Client: The target is an EthD domain-containing protein from Dothideomycetes: MSAQGTQAIVLYPRKDGAKFDIDYYHATHMPLAKNTWTKHGLKGFTVIQLAPDNQYSIAAILDFESQEALGNAMADPDTKKVMDDVPNFSSEKPTIVAGNVTLRG

The starting antibody Fv, numbered sequentially along each chain, is: VH: QVQLVQSGAEVKKPGSSVKVSCKASGYDFEDYVISWVRQAPGQGLEWIGGIFVLVGLANYNAKFQGRVTITVDKSTTTAYMELSSLRSEDTAVYFCARSDLLSRRLNLDVWGQGTTVTVSS VL: DIQMTQSPSSLSASVGDRVTITCKASQSNSNKLAWYQQKPGKAPKFLIYAATIRYSGVPDRFSGSGSGTDFTLTISSLQPEDFATYFCQQNKGQIVTFGQGTKLEIK

Backbone model:
């Protein structure tokens, strides 16, 4: 039961030569994701720049109201538009993980 | 060529666990759901669960909740199904199959060859 | 969850016959119904989706019909290779359900 919600965490790898356009991500990609997934219970998101020695450079935390909500978002045909936008700001494909929230502080 | 290739037959004792693999090739693995379906001898098809490969999020038939774990390894394009606390009633052929996400219909368009799991004392 | 009941459980027919198999769902679900064919010792084979649309490579003697809760698979002129077990399937959200199957045997 995901009474406290379900989060997807999107991680962009840090590699020599990798490029990440943070301004495009903020101004274009994240609004696209929001506009696509709000109808599926996306409650909000947080974008963080990870510390310099981390194997990942950028993370986005997507807060869905439930596991079912995230599943519905993944099943939306328009999700392809969000995923196909990645090459416009990142040279690297992200790693995506998800889990149910067990505690909020 | 789109293909799902499963691990070989297993003979297990009651109370143990089994982990079946399903290696995908010929398509963009992350764009699909991988489902697991079993068929006991002489019986129909029973859906066990499925995993949204992109996010690694699994959903299960309530009958199996607590005994089954479905996972993926994106780097090897392989899905896994582990069933624990095995009983003789779990003797079946276990299939993996893929579903296209984009239609919101979880139709199983490509199937693995099946893995026979036999649970006997 | 959607429960699905197939009728009949089995039937016998001859080559050339027209055969119908029905699938009744416990509730309407946007006509997400699919049909599968399974021969002994083989994995199921995808036939029909969205209640009526043939999957690529499926002979046109196979047709699907129905809507709401009542669906039918028709084989217009039975061929020797059509003797198999047929399953209907739908999903509600992420949960997949199959009918119990209909075994089609040669008379």
């Amino acid at each position: 039961m995901s009474a406290q919600g379900t989060q997807a965490i999107v991680l962009y790898p840090r590699k020599d030569g990798a490029k990440f356009d943070i301004d495009y991500y903020h101004a274009t990609h994240m609004p696209l994701a929001k506009n696509t997934w709000t109808k599926h219970g996306l409650k909000g998101f947080t974008v963080i720049q990870l510390a310099p020695d981390n194997q990942y450079s950028i993370a986005a935390i997507l807060d869905f109201e439930s596991q079912e909500a995230l599943g519905n978002a993944m099943a939306d045909p328009d999700t392809k538009k969000v995923m196909d936008d990645v090459p416009n700001f990142s040279s690297e494909k992200p790693t995506i993980v998800a889990g149910n929230v067990t505690l909020r502080g | 060529q789109v293909q799902l290739v499963q691990s070989g037959a297993e003979v297990k004792k009651p109370g143990s666990s089994v982990k079946v693999s399903c290696k995908a090739s010929g398509y963009d693995f992350e764009d699909y759901v991988i489902s697991w379906v079993r068929q006991a001898p002489g019986q129909g098809l029973e859906w066990i669960g499925g995993i949204f490969v992109l996010v690694g999020l699994a959903n299960y038939n309530a009958k199996f909740q607590g005994r089954v774990t479905i996972t993926v390894d994106k780097s090897t394009t392989t899905a896994y199904m582990e069933l624990s606390s095995l009983r003789s009633e779990d003797t079946a052929v276990y299939f993996c199959a893929r579903s296209d996400l984009l239609s919101r219909r979880l139709n199983l368009d490509v199937w693995g060859q099946g893995t026979t799991v036999t649970v006997s004392s | 969850d959607i429960q699905m009941t197939q009728s009949p459980s089995s039937l016998s027919a001859s080559v050339g016959d027209r055969v119908t198999i029905t699938c009744k769902a416990s509730q309407s679900n946007s006509n997400k119904l699919a049909w599968y064919q399974q021969k002994p010792g083989k994995a199921p084979k995808f036939l029909i989706y969205a209640a009526t649309i043939r999957y690529s490579g499926v002979p046109d003697r196979f047709s699907g019909s129905g809507s709401g809760t009542d669906f039918t698979l028709t084989i217009s002129s039975l061929q020797p290779e059509d003797f198999a077990t047929y399953f209907c399937q739908q999903n509600k959200g992420q949960i997949v359900t199959f009918g119990q199957g209909t075994k089609l045997e040669i008379k």

Consultant: All structures and binding changes here are predicted, not measured.

Client: Quick sanity check on VH F52V: gain, loss, or wash?

Consultant: A predicted loss. VH Phe52, in CDR-H2, lies against target Gly71 and Met74, and with valine no reliable binding pose emerges. Glycine leaves an open patch on a helix, which valine may be too short to cover. Phe52 stays.

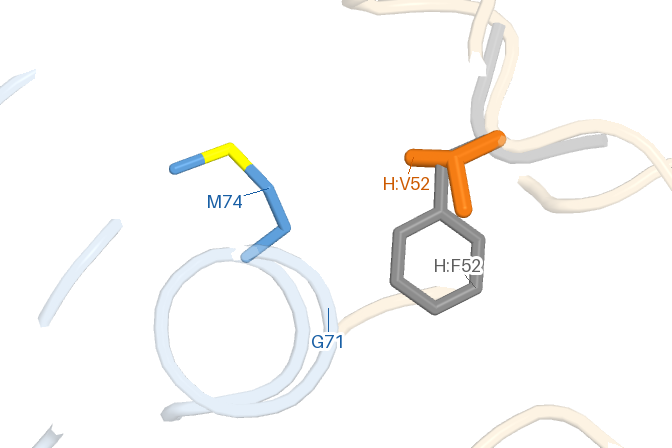
VH F52V near target Gly71 and Met74, with the old side chain gray, the new one orange and target residues blue. Each close-up shows one of several predicted models, with close polar atoms joined by dashes; the text goes by what most predictions agree on, which may be fewer bonds.

Client: Does VH N59T favour or disfavour binding?

Consultant: Neither, as modelled. VH Asn59 in CDR-H2 hydrogen-bonds to target Gln67, whereas threonine only grazes it. That bond seems to add little, and the current lead stands.

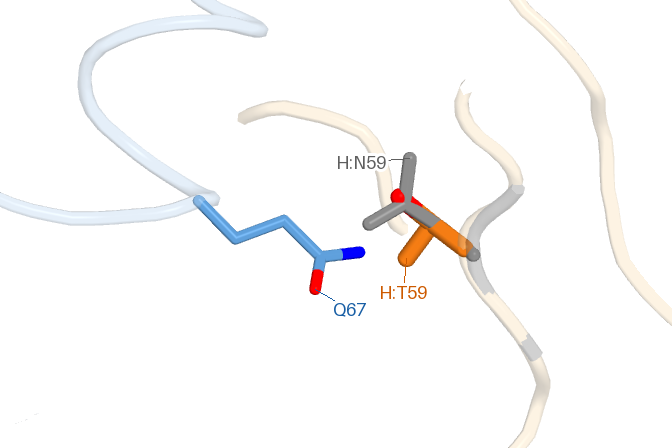
VH N59T beside target Gln67.

Client: Would VH L57I count as affinity-maturing?

Consultant: No, predicted affinity stays flat. VH Leu57 in CDR-H2 rests on target Gln67 and Leu70. Isoleucine, similar in size and just as nonpolar, keeps both and adds target Ala98 without evident benefit. Leucine remains.

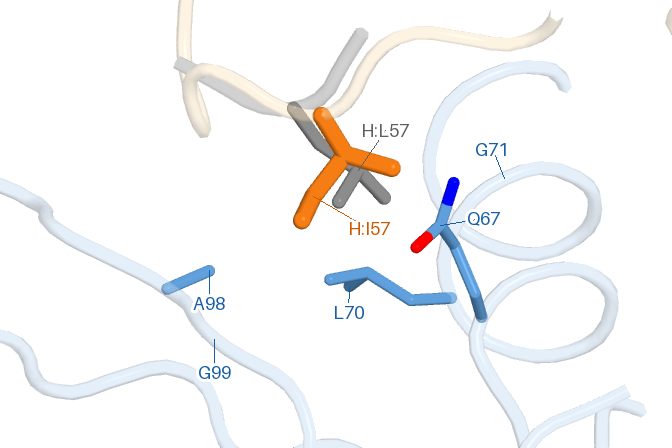
VH L57I with target Gln67, Leu70 and Ala98.

Client: And VH L57S: gain, loss, or wash?

Consultant: A computed loss, so it is dropped. The mutant cannot be placed on the target with confidence. Serine is small and polar, and presumably gives up the cover that leucine and isoleucine both provide over target Gln67 and Leu70.

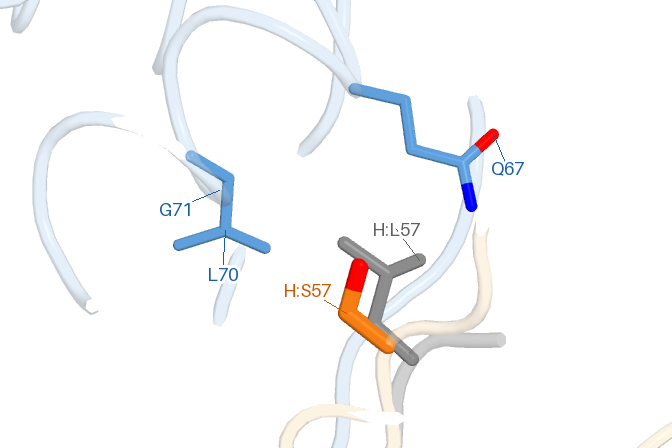
VH L57S with target Gln67, Leu70 and Gly71.

Client: Comment on whether VH L54E favours binding.

Consultant: It is predicted to disfavour binding. VH Leu54 in CDR-H2 nestles against target Met83 and Ile96, while glutamate yields no dependable pose. Burying a charge against those nonpolar side chains is probably costly, so leucine stays.

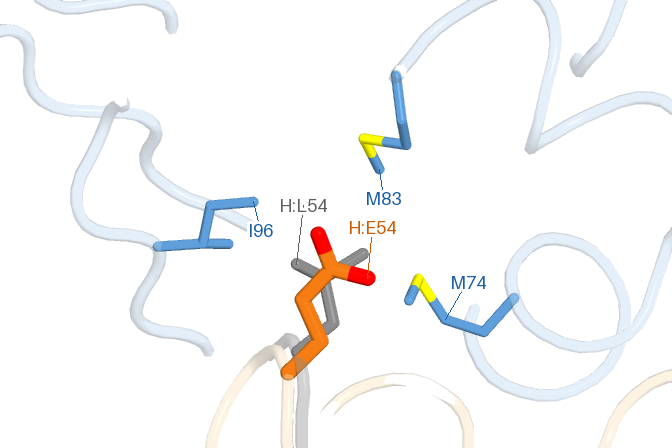
VH L54E with target Met74, Met83 and Ile96.

Client: Would VH R104N mature affinity?

Consultant: No, modelled affinity is level. VH Arg104 in CDR-H3 leans on target Ala75 and Pro77. The shorter asparagine only skims target Asn72, Ala75 and Asp76, and VH Leu102 loses target Pro77. The contacts don't explain why this costs so little. Arginine is retained.

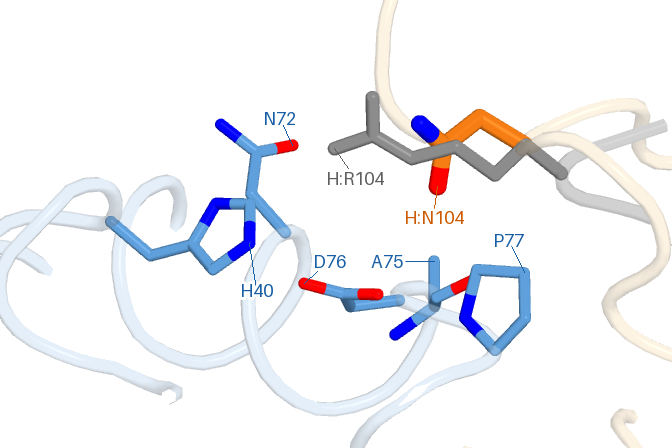
VH R104N with target Asn72, Ala75, Asp76 and Pro77.

Client: Is VH L54Y a gain, a loss, or a wash?

Consultant: A predicted wash. Tyrosine trades leucine's contacts with target Met83 and Ile96 for Thr79, Lys80 and a hydrogen bond to the Met74 backbone. The pose shifts: VH Leu57 leaves target Gln67 for Met74, Ile96 and Val97, VH Phe52 loses target Gly71, and VH Val55 loses target Ile96. These exchanges appear to cancel, and the starting design remains the current lead.

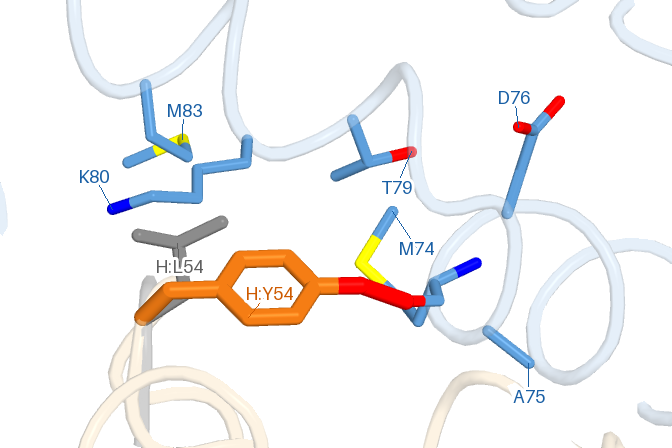
VH L54Y, with the old binder laid onto the new pose, near target Met74, Thr79, Lys80 and Met83.

Client: Does VH L102F favour or disfavour binding?

Consultant: It favours binding in the prediction. VH Leu102 in CDR-H3 touches target Pro77 and Lys80; phenylalanine keeps both and adds Thr79. Its broad ring probably covers more of their nonpolar atoms. This mutant becomes the current lead.

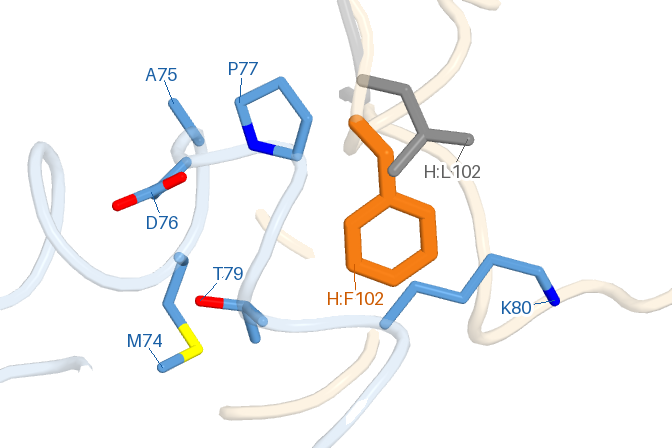
VH L102F with target Pro77, Thr79 and Lys80.

Client: Is VH L101I an affinity-maturing change?

Consultant: No, computed affinity hardly moves. VH Leu101 in CDR-H3 sits against target Met74, while isoleucine, branching nearer the backbone, only brushes Met74 and Ala75. VH Arg104 gains contact with target Ala75, perhaps compensating. The mutation isn't kept.

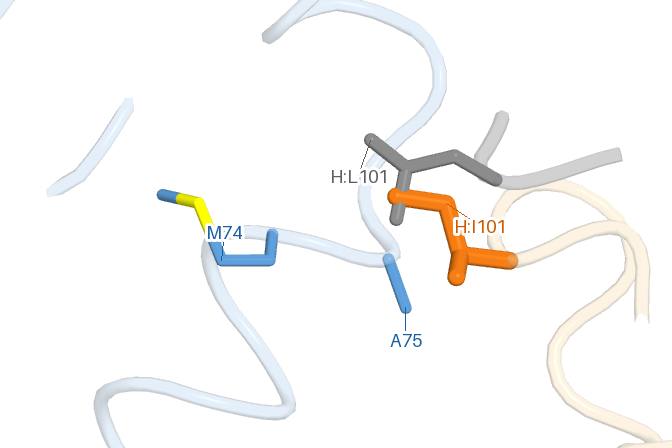
VH L101I with target Met74 and Ala75.

Client: Quick check on VH V55I: gain, loss, or wash?

Consultant: A predicted gain. VH Val55 in CDR-H2 contacts target Met74 and Ile96. Isoleucine, one carbon larger, also reaches Leu70, probably filling more of the hydrophobic space between helix and strand. VL Gln94 gains a hydrogen bond to the target Gly71 backbone too. V55I joins L102F in the current lead.

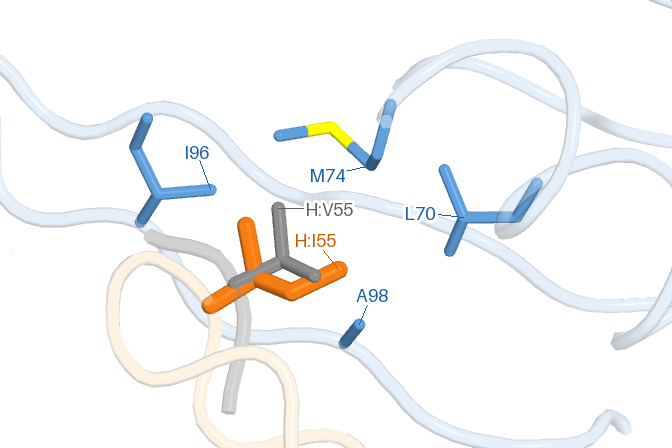
VH V55I with target Leu70, Met74 and Ile96.

Client: Comment on whether VL G93Y favours binding.

Consultant: It disfavours binding, as modelled. VL Gly93 in CDR-L3 scarcely meets target Asn72. Tyrosine makes fuller contact there, but VL Gln94 loses its bond to the target Gly71 backbone. The loop may need glycine's small size or flexibility, and glycine stays.

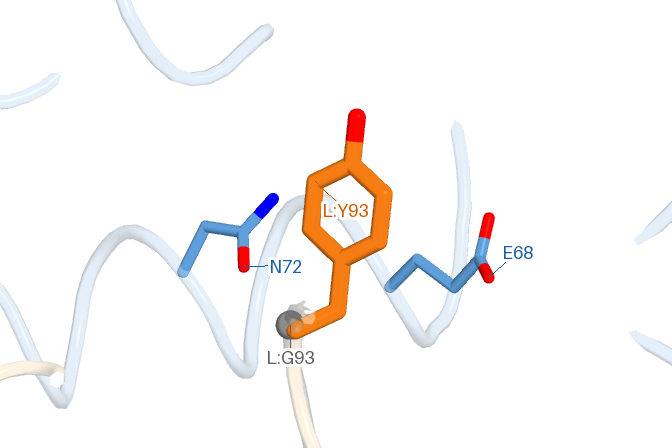
VL G93Y with target Glu68 and Asn72.

Client: Would VH F52M be considered affinity-maturing?

Consultant: Yes, predicted affinity rises greatly. Methionine covers target Gly71 and Met74 just as phenylalanine does, so the contact changes lie elsewhere. VH Glu30 gains a salt bridge to target Lys93, VH Ile55 reaches target Ala98, and VH Ser103 forms a backbone-to-backbone hydrogen bond with target Ala75. Meanwhile VH Leu57 loses target Leu70, VH Arg104 loses target Pro77, and VL Gln94 loses its bond to target Gly71.

A plausible reading is that methionine has the reach valine lacks and the flexibility phenylalanine lacks, letting the surrounding loops settle. It is carried into the current lead.

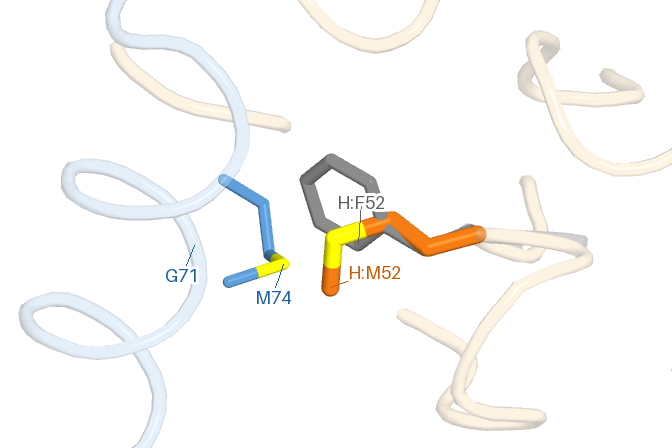
VH F52M with target Gly71 and Met74.

Client: VH F102W: gain, loss, or wash?

Consultant: A large predicted loss. In the current lead, VH Phe102 lies against target Thr79, Lys80 and Met83. Tryptophan hydrogen-bonds to the target Met74 backbone and keeps Thr79 and Lys80, but loses Met83. The VH Glu30 salt bridge breaks, and VH Ile55 and Leu57 leave target Ala98, although contacts with target Leu70 and Pro77 return. The larger ring may unseat the other loops. Phenylalanine stays.

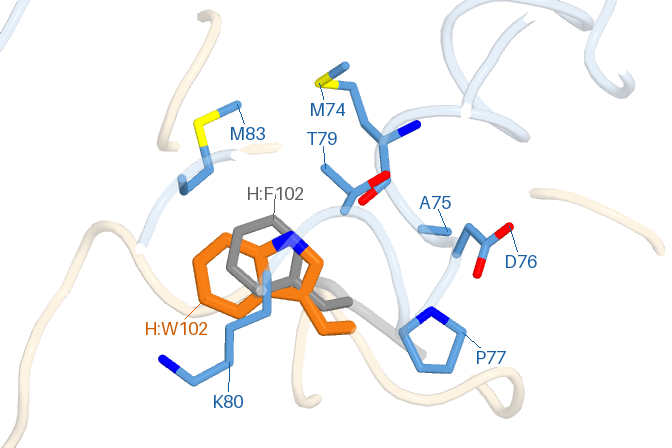
VH F102W with target Met74, Thr79, Lys80 and Met83.

Client: Does VH L106I favour or disfavour binding?

Consultant: Neither, by prediction. At this CDR-H3 position, neither side chain touches the target consistently. Elsewhere VH Leu57 regains target Leu70, and VH Arg104 comes near the similarly charged target Lys39, with no clear net effect. The current lead is unchanged.

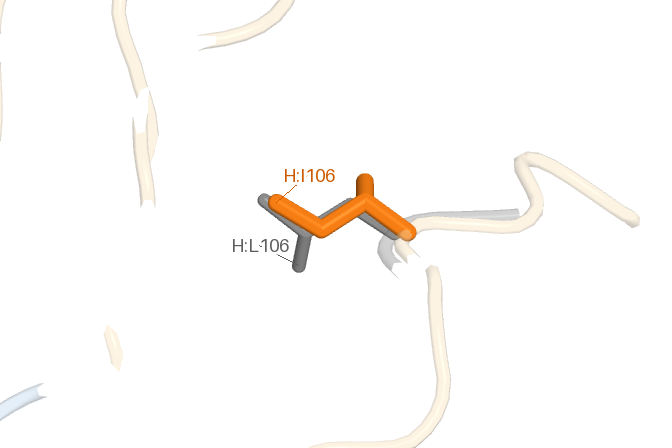
VH L106I, with no target residue close enough to be drawn.

Client: Would VH D28F mature affinity?

Consultant: No, expected affinity stays flat. VH Asp28 in CDR-H1 has no lasting target contact, and phenylalanine only just reaches target Lys93. VH Leu57 swaps target Ala98 for Leu70. The ring is probably too peripheral to bury much surface, and aspartate remains.

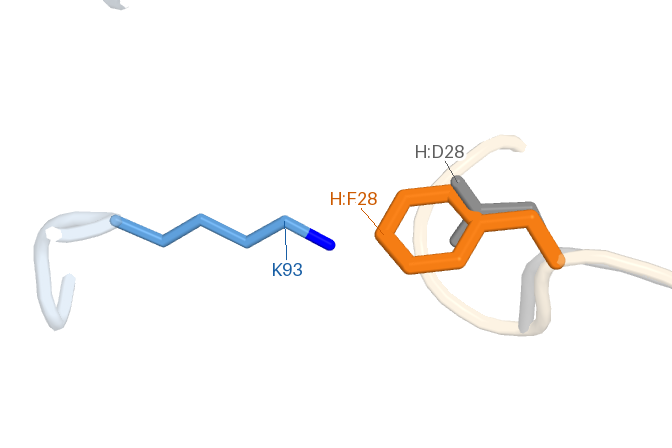
VH D28F beside target Lys93.

Client: Sanity check on VH F102L: gain, loss, or wash?

Consultant: A large computed loss, so the reversion is dropped. In place of the ring's hold on target Thr79, Lys80 and Met83, leucine merely skims Met74 through Pro77. VH Ser103 and Arg104 lose their backbone hydrogen bonds to target Ala75, and VH Leu57 loses target Ala98. The loss is larger than the earlier gain from L102F, suggesting that the remodelled interface relies more heavily on phenylalanine.

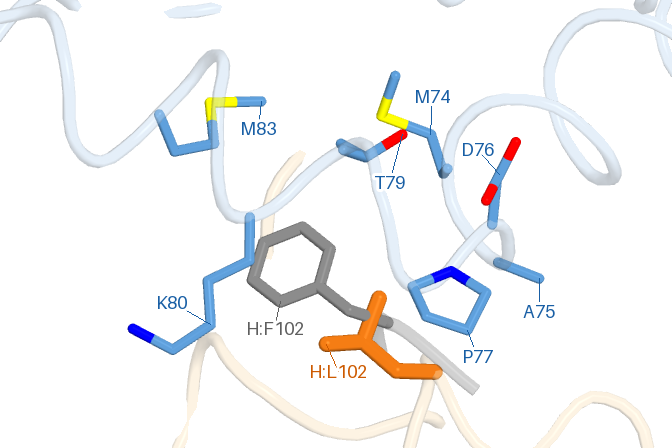
VH F102L with target Met74, Ala75, Pro77, Thr79, Lys80 and Met83.

Client: Which design is best overall?

Consultant: The one carrying VH F52M+V55I+L102F. It is predicted to bind far better than the start, with a confidently modelled interface: VH: QVQLVQSGAEVKKPGSSVKVSCKASGYDFEDYVISWVRQAPGQGLEWIGGIMVLIGLANYNAKFQGRVTITVDKSTTTAYMELSSLRSEDTAVYFCARSDLFSRRLNLDVWGQGTTVTVSS VL: DIQMTQSPSSLSASVGDRVTITCKASQSNSNKLAWYQQKPGKAPKFLIYAATIRYSGVPDRFSGSGSGTDFTLTISSLQPEDFATYFCQQNKGQIVTFGQGTKLEIK

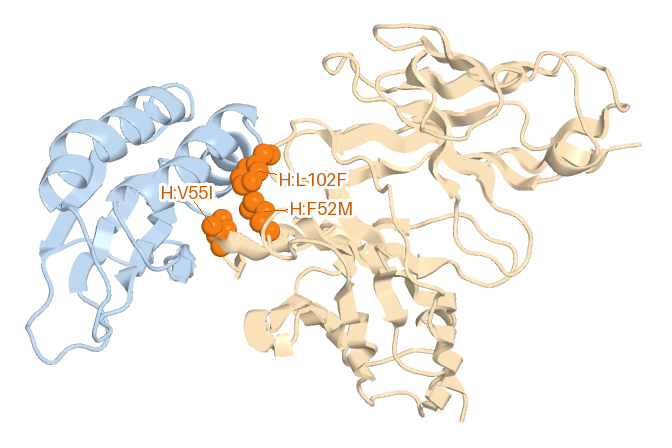
The whole final complex, target pale blue and binder pale orange, with the VH F52M+V55I+L102F side chains as orange spheres.

Client: What does this target want from a binder?

Consultant: The predictions favour well-fitted nonpolar side chains from CDR-H2 and CDR-H3, covering the target's helical residues Leu70, Gly71, Met74 and Met83 and its strand residues Ile96 and Ala98. That means long, flexible methionine at VH 52, isoleucine at VH 55, and phenylalanine at VH 102 against target Thr79, Lys80 and Met83. VH 54 and 57 suit sizeable, largely hydrophobic residues: leucine serves at both, with tyrosine tolerated at 54 and isoleucine at 57.

Polar contacts surround this core. VH Glu30 pairs with target Lys93 and VH Arg104 with target Asp76. The VH Ser103 and Arg104 backbones bond to target Ala75, and VH Asn59 and the Ala58 backbone to target Gln67, though no mutant shows any of these to be essential alone.

The predictions argue against valine at VH 52, serine at VH 57, glutamate at VH 54, leucine or tryptophan at VH 102, and tyrosine at VL 93. The peripheral mutations at VH 28 and 106 bring no predicted benefit; the gains come from adjusting size and shape within the core.